Editing a minibinder against an Okeania CopG-like protein

The target was the CopG-like ribbon-helix-helix domain-containing protein from Okeania sp. KiyG1.

Target sequence: MRNYFKMPESEEKVRLTVFVPPWVRTALKQKLAPTTISQSQFVANLLESVLLEEGYGPQEKKYTSLVELVEFNYETLLADTTISKQVLDQLIKGKRPDTVTALRIALALDMQESDIKNLTENQERKEDVKNSV

Starting binder sequence: SLAERMDQTLFAMQIGQEISAAKQEIFGVLDKPAPREETLRSIASLQKKLAKIAKKAAKVKYPITRAEVQRLGNDVASAVNVYAGEV

Structure prediction before any mutation:
Amino acid sequence: MRNYFKMPESEEKVRLTVFVPPWVRTALKQKLAPTTISQSQFVANLLESVLLEEGYGPQEKKYTSLVELVEFNYETLLADTTISKQVLDQLIKGKRPDTVTALRIALALDMQESDIKNLTENQERKEDVKNSV
Amino acid sequence: SLAERMDQTLFAMQIGQEISAAKQEIFGVLDKPAPREETLRSIASLQKKLAKIAKKAAKVKYPITRAEVQRLGNDVASAVNVYAGEV
Repeated sequence: MRNYFKMPESEEKVRLTVFVPPWVRTALKQKLAPTTISQSQFVANLLESVLLEEGYGPQEKKYTSLVELVEFNYETLLADTTISKQVLDQLIKGKRPDTVTALRIALALDMQESDIKNLTENQERKEDVKNSV
Repeated sequence: SLAERMDQTLFAMQIGQEISAAKQEIFGVLDKPAPREETLRSIASLQKKLAKIAKKAAKVKYPITRAEVQRLGNDVASAVNVYAGEV
């Protein structure tokens, strides 16, 4: 699960409009004044934290292979890392990542390098089972 | 309480800013060609920074903040093994 307390470049945001008493806006402005955090960011994260704790969050995507992970996150990896399109395309074809590439993927997706390697191993185990009689 | 949740949310967001900056530094180290010893010094500096962030994160009630700092620390430790092992 990505740490939602970071201020990420989110591509999927929608507007939620609320009306509050003027004193609420003033108090929030005073609370945030010593920070670089906007009122919008603070309110969104506060609400998100409550809804996630109560079980209303989206289901986490579970990947069964590195190919699936790279396909699902292709545009994010292109945008957020220096991994070349050629390398990403090779990973989609089932090639193993080198360690630095695995680290870059893990950092971009807030995972561990071991998670990336485990997905590669799971992919290979599924192929071995499929070939067994 | 609501008041405590608001304070903890703000604290976690401020730590999140530090985490994001540290992650960008890690990407910079991985992406920049540099002599091995310079890279290892940069990684050591990043480990010190992450240790300070981890101390702050330990005071946050939200475990997701601590978990991310731990994941970053493990990834940086993996980077040490890559660059030190290439000697």

All structures and outcomes here were computed, with each edit judged from a predicted complex and not from a measurement.

The first mutant, M13I in the binder's first helix, ranked lower than the starting design, which served as the reference. Met13 had lain against the target's Phe5, Ile37, Gln41, Phe42 and Asn45. Isoleucine kept all but Phe5, and the hydrogen bond from binder Gln17 to target Thr36 also disappeared. The shorter, branched side chain probably could not span this patch as methionine did.

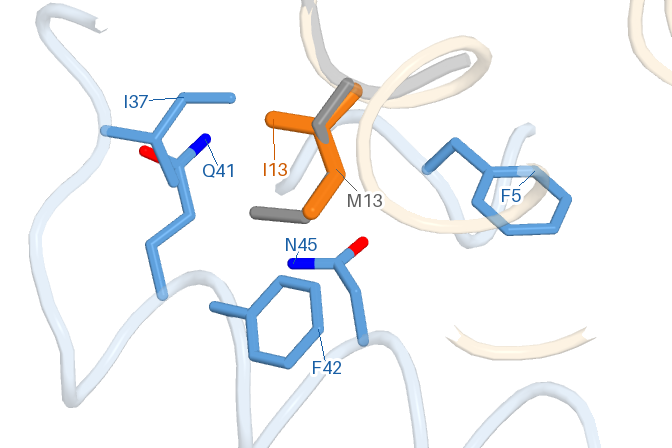
M13I, with the old side chain in gray, the new one in orange, and target Phe5, Ile37, Gln41, Phe42 and Asn45 in blue. Here and below, any dashes link polar atoms that lie close in one sampled model; the text follows the consensus of the predictions, so the two can differ.

L10Y, a turn earlier, was predicted to leave binding about the same and was not kept. Leucine had touched target Lys31, Leu32, Thr35, Ile37 and Phe42, whereas tyrosine reached only Thr35 and Ile37. The binder shifted, and new contacts from its Ile64 to target Leu52 and Glu53 may have offset the loss.

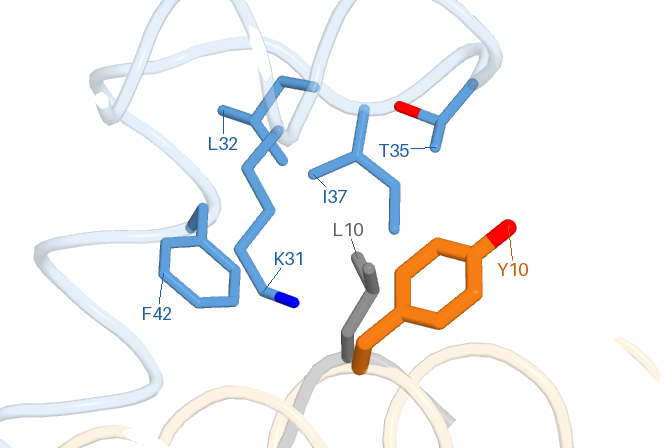
L10Y beside target Lys31, Leu32, Thr35, Ile37 and Phe42.

With S20E, also in the first helix, the design ranked level with the reference, which stayed in place. Serine had only grazed target Lys6, and glutamate formed a hydrogen bond to target Asn3. Such a bond may do little more than replace one to water.

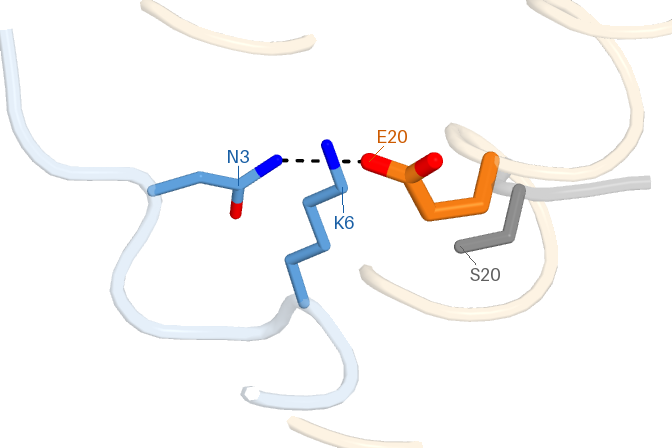
S20E with target Asn3 and Lys6.

V82N, in the third helix, was expected to hurt binding. Valine's contact with target Thr99 gave way to a hydrogen bond from asparagine to target Glu113. The polar bond apparently did not repay the loss of a nonpolar side chain.

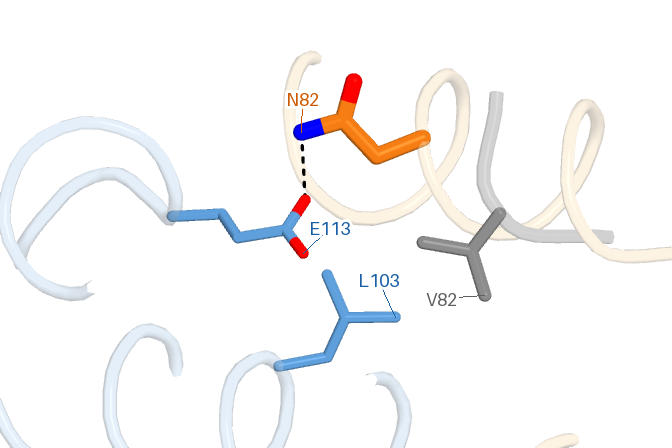
V82N near target Leu103 and Glu113, with the old binder overlaid on the new pose.

The N74D mutant was expected to be a weaker binder. Both asparagine and aspartate merely brushed target Gln112 from the third helix, so the contacts did not explain the drop.

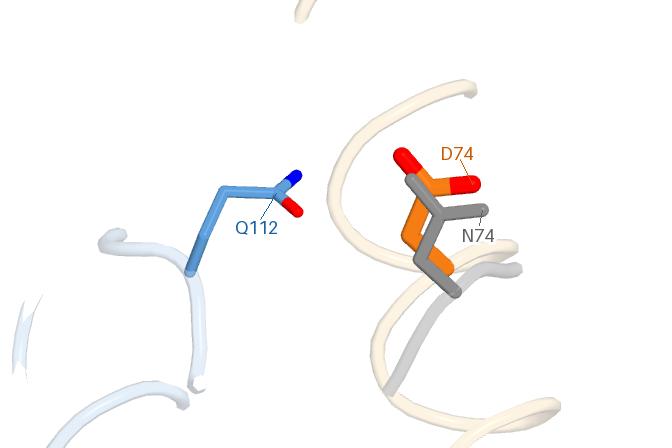
N74D next to target Gln112.

A12G ranked far lower than the reference. Alanine's methyl group had rested on target Phe5, and without it the binder could not be placed reliably on the target. Glycine both removes that contact and tends to loosen a helix, and either effect could have been responsible.

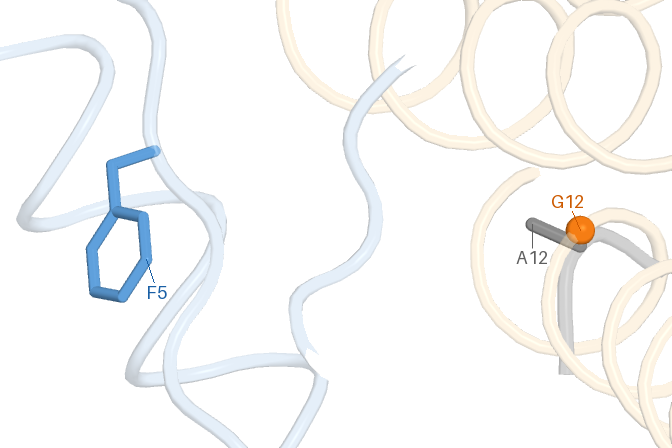
A12G with target Phe5.

K23Y was predicted to weaken binding greatly. From the first helix, Lys23 had lain along target Leu107 and donated a hydrogen bond to its backbone, despite the like charge of target Lys6 nearby. The tyrosine mutant gave no trustworthy complex, which suggested that a bulky, neutral ring could not stand in for a flexible chain with a charged tip.

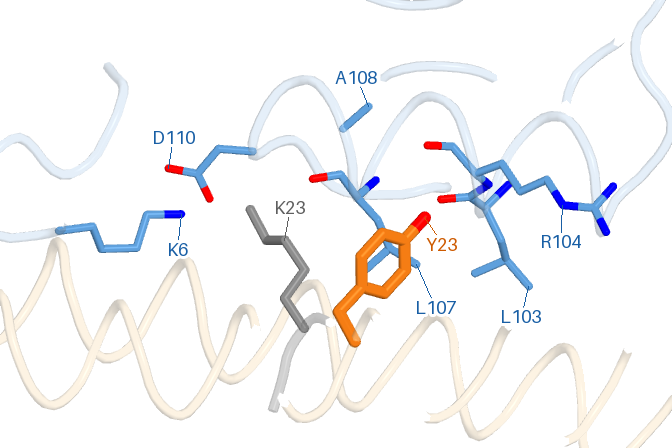
K23Y overlaid on the reference pose, among target Lys6, Leu103, Arg104, Leu107, Ala108 and Asp110.

L30E, late in the first helix, was expected to hurt binding badly. Leu30 had hydrogen-bonded to target Arg104 through its own backbone, as glutamate could in principle do too, yet the mutant's placement was uncertain. A plausible cause was the cost of bringing a charge close to the target's nonpolar Val100, Leu103 and Leu107.

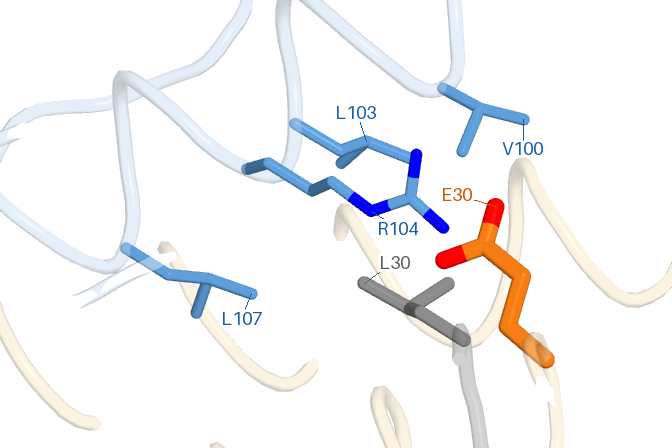
L30E overlaid on the reference pose, with target Val100, Leu103, Arg104 and Leu107.

At the neighbouring position, D31N ranked lower. Asp31 had formed a hydrogen bond with target Thr82 and a salt bridge with target Arg104. Asparagine hydrogen-bonded to both, but the charge pairing was gone and the binder shifted. As the two side chains are nearly the same shape, the negative charge was probably what mattered.

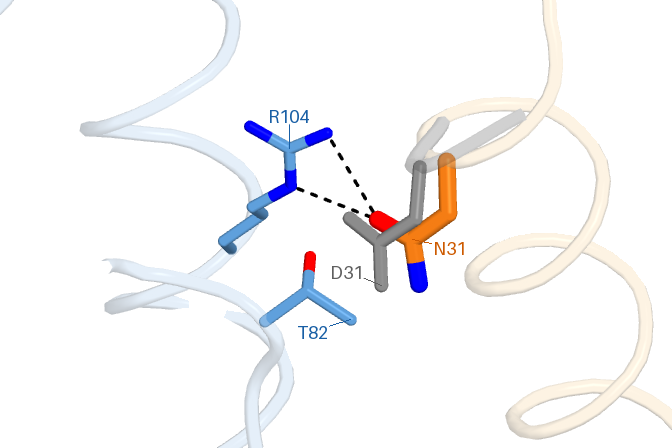
D31N with target Thr82 and Arg104.

The charge reversal K23E was expected to give a much weaker binder. Glutamate replaced the repulsion from target Lys6 with salt bridges to target Arg2 and Lys6, and it still touched target Leu107, but the hydrogen bond to that residue's backbone was lost. Binder Met13 and Phe27 also lost touch with target Phe5 and Ala108, respectively. Taken with K23Y, this suggested that lysine's amino group was worth more here than the new charge pairs.

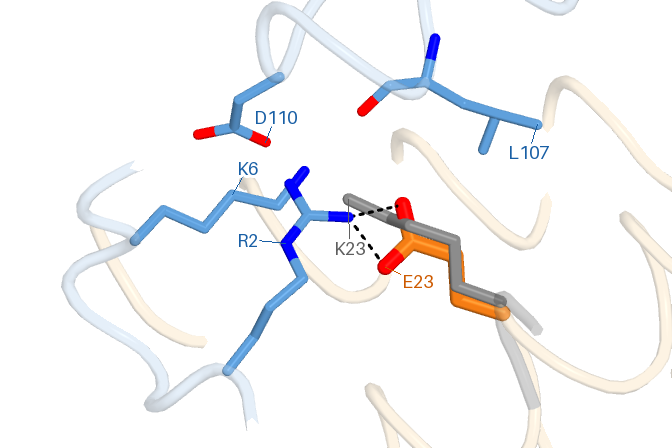
K23E among target Arg2, Lys6, Leu107 and Asp110.

S78N, in the third helix, was predicted to strengthen binding, and this mutant became the reference. Serine had scarcely reached target Leu103 and Glu113, while the longer asparagine settled against target Gln112. Elsewhere, binder Lys23 gained a salt bridge to target Asp110 and binder Ile64 met target Leu52, while binder Arg5 lost its salt bridge to target Glu53. Those shifts had also appeared in mutants that ranked level or lower, so the fit against Gln112 was the likelier source of the gain.

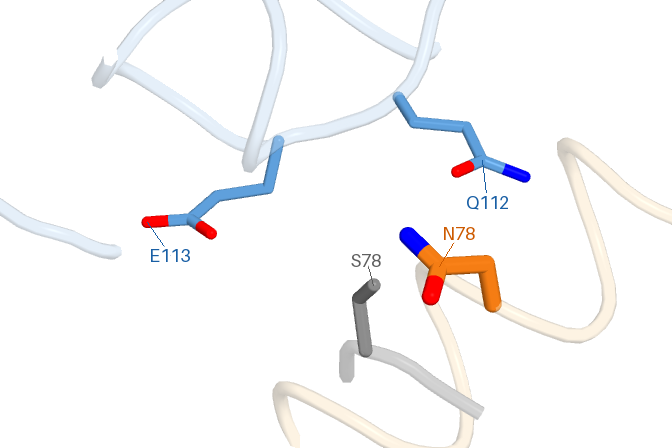
S78N near target Gln112 and Glu113, with the old binder overlaid on the new pose.

P63M ranked far below this new reference. Proline, at the start of the third helix, had made only glancing contact with target Glu53, and methionine left the prediction without a dependable binding mode. Proline may have mattered more for setting the local backbone shape than for touching the target.

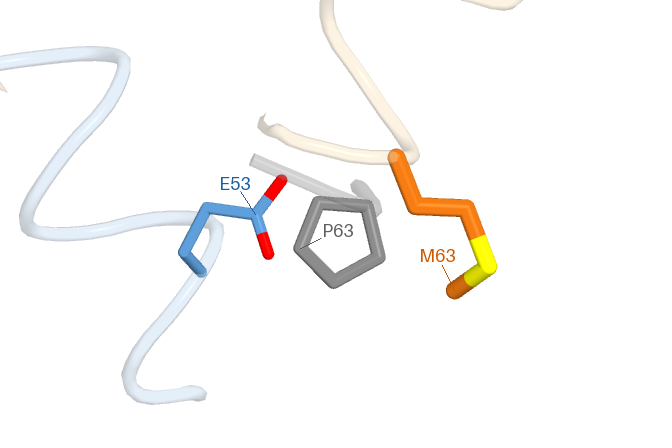
P63M beside target Glu53.

N78R was predicted to weaken binding sharply. Arginine leaned on target Gln112 as asparagine had, although binder Asp75 lost its contact with target Met111. That modest change hardly explained the size of the drop, but the comparison of serine, asparagine and arginine pointed to a preference for a neutral side chain of middling length.

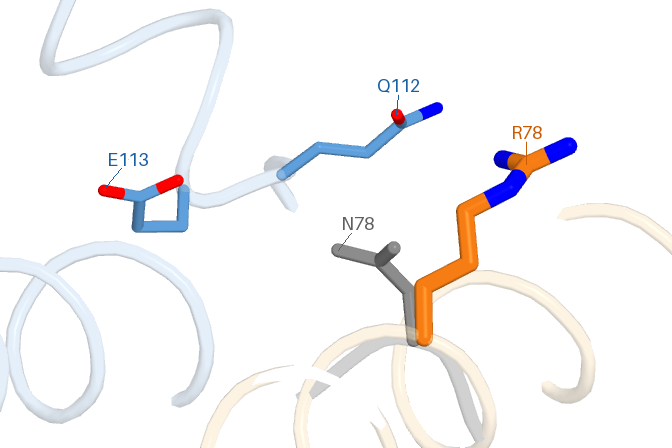
N78R with target Gln112 and Glu113.

Back in the first helix, T9V was expected to be a far weaker binder. Valine sat against target Phe42, Asn45 and Leu46 just as threonine had, and only the contact of binder Arg5 with target Glu53 was lost. The edit swaps a hydroxyl for a methyl, so polarity may have mattered, but the contacts did not show how.

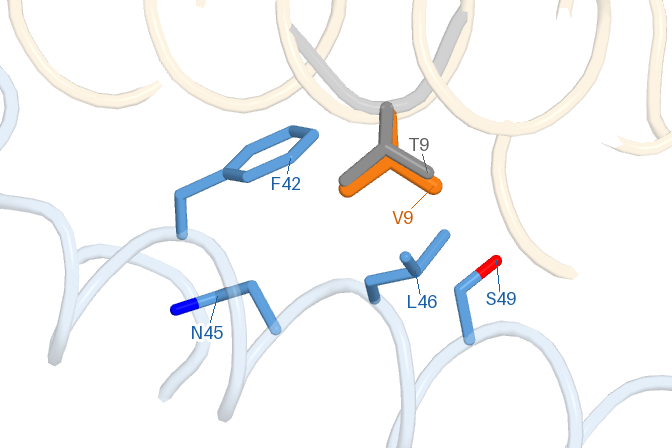
T9V among target Phe42, Asn45, Leu46 and Ser49.

D75N, in the third helix, was expected to help binding and was carried forward with S78N as the reference. Aspartate had lain against target Asp110 and Met111. Asparagine preserved those contacts and added a hydrogen bond to the backbone of Asp110. An amide can donate to a backbone carbonyl where a carboxylate cannot, and removing a negative charge beside an acidic target residue probably helped as well.

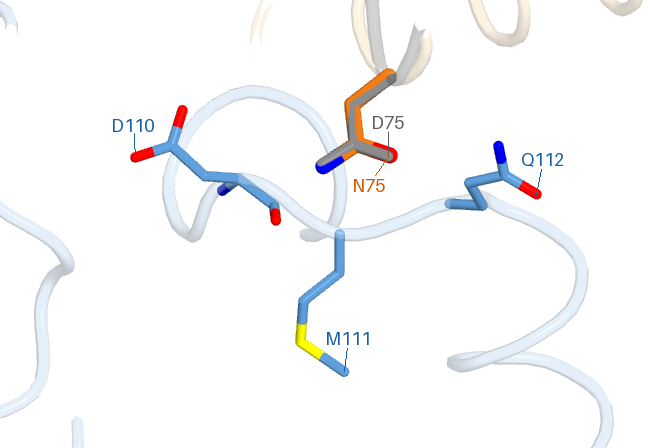
D75N with target Asp110, Met111 and Gln112.

F27K made little difference to the ranking and was not retained. In the first helix, Phe27 had nestled among target Thr81, Arg104, Leu107 and Ala108, and lysine exchanged all of that for a hydrogen bond to the backbone of target Asp80. The new bond may have compensated, or the ring may have contributed less than its contacts implied.

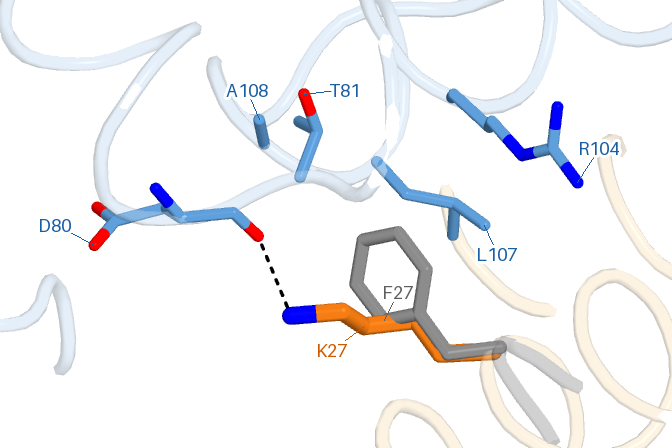
F27K among target Asp80, Thr81, Arg104, Leu107 and Ala108.

Predicted binding was essentially unchanged by F11L, so the reference stood. Neither phenylalanine nor leucine made a persistent contact with the target from this first-helix position, which presumably accounted for the tolerance.

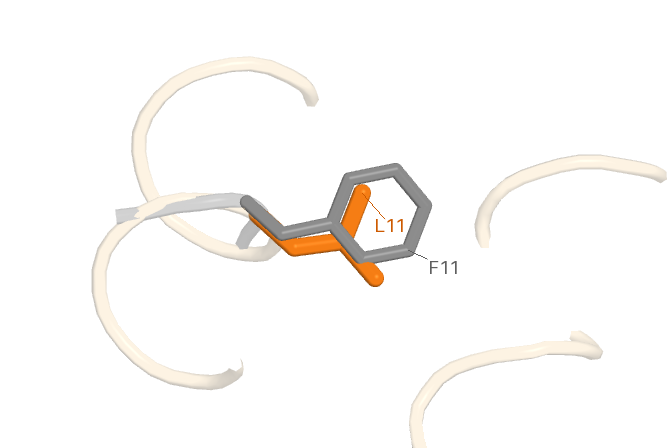
F11L, with no target residue near enough to be drawn.

S20A ranked about even with the reference and was not adopted. Neither serine nor alanine engaged the target consistently. Together with S20E, this suggested that little depended on this side chain.

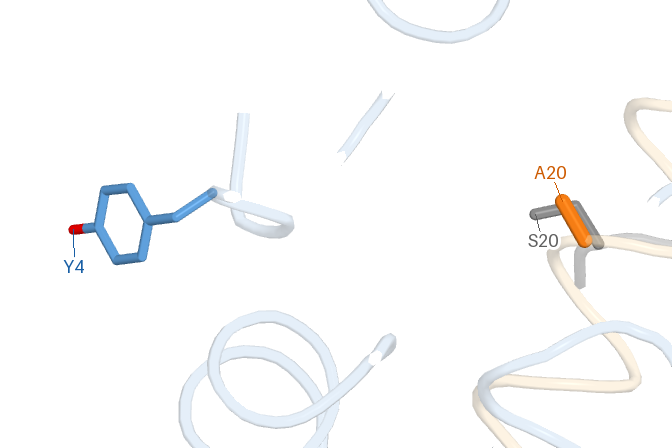
S20A with target Tyr4.

The best design overall carried S78N and D75N. It ranked far higher than the starting design, and its interface was predicted with confidence.

Final binder sequence: SLAERMDQTLFAMQIGQEISAAKQEIFGVLDKPAPREETLRSIASLQKKLAKIAKKAAKVKYPITRAEVQRLGNNVANAVNVYAGEV

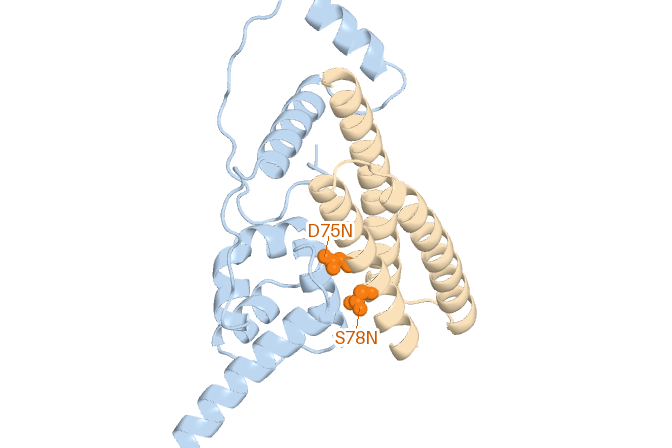
The final complex, with the target in pale blue, the binder in pale orange and the side chains from S78N and D75N as orange spheres.

The predictions favored a binder that covered two largely nonpolar regions of the target and matched the polar groups around them. In one, binder Met6, Thr9, Leu10, Ala12 and Met13 covered the surface formed by target Phe5, Ile37, Phe42 and Leu46. Here methionine was preferred to isoleucine at 13, threonine to valine at 9, and alanine to glycine at 12. In the other, binder Ile26, Leu30, Val76, Ala79, Val82 and Tyr83 covered target Leu103 and Leu107, and the edits at 30 and 82 argued for keeping those positions nonpolar.

Among the binder's polar positions, the predictions favored lysine at 23 for the target's Leu107 backbone and Asp110, an acid at 31 for target Arg104, and neutral amides at 74, 75 and 78 along the target's stretch from Asp110 to Glu113. Binder positions 10, 11, 20 and 27 tolerated the substitutions tried. The things to avoid, by these predictions, were acids at 23, 30, 74 or 75, tyrosine at 23, arginine at 78 and the loss of proline at 63, along with trusting a new hydrogen bond or salt bridge without asking what it had displaced.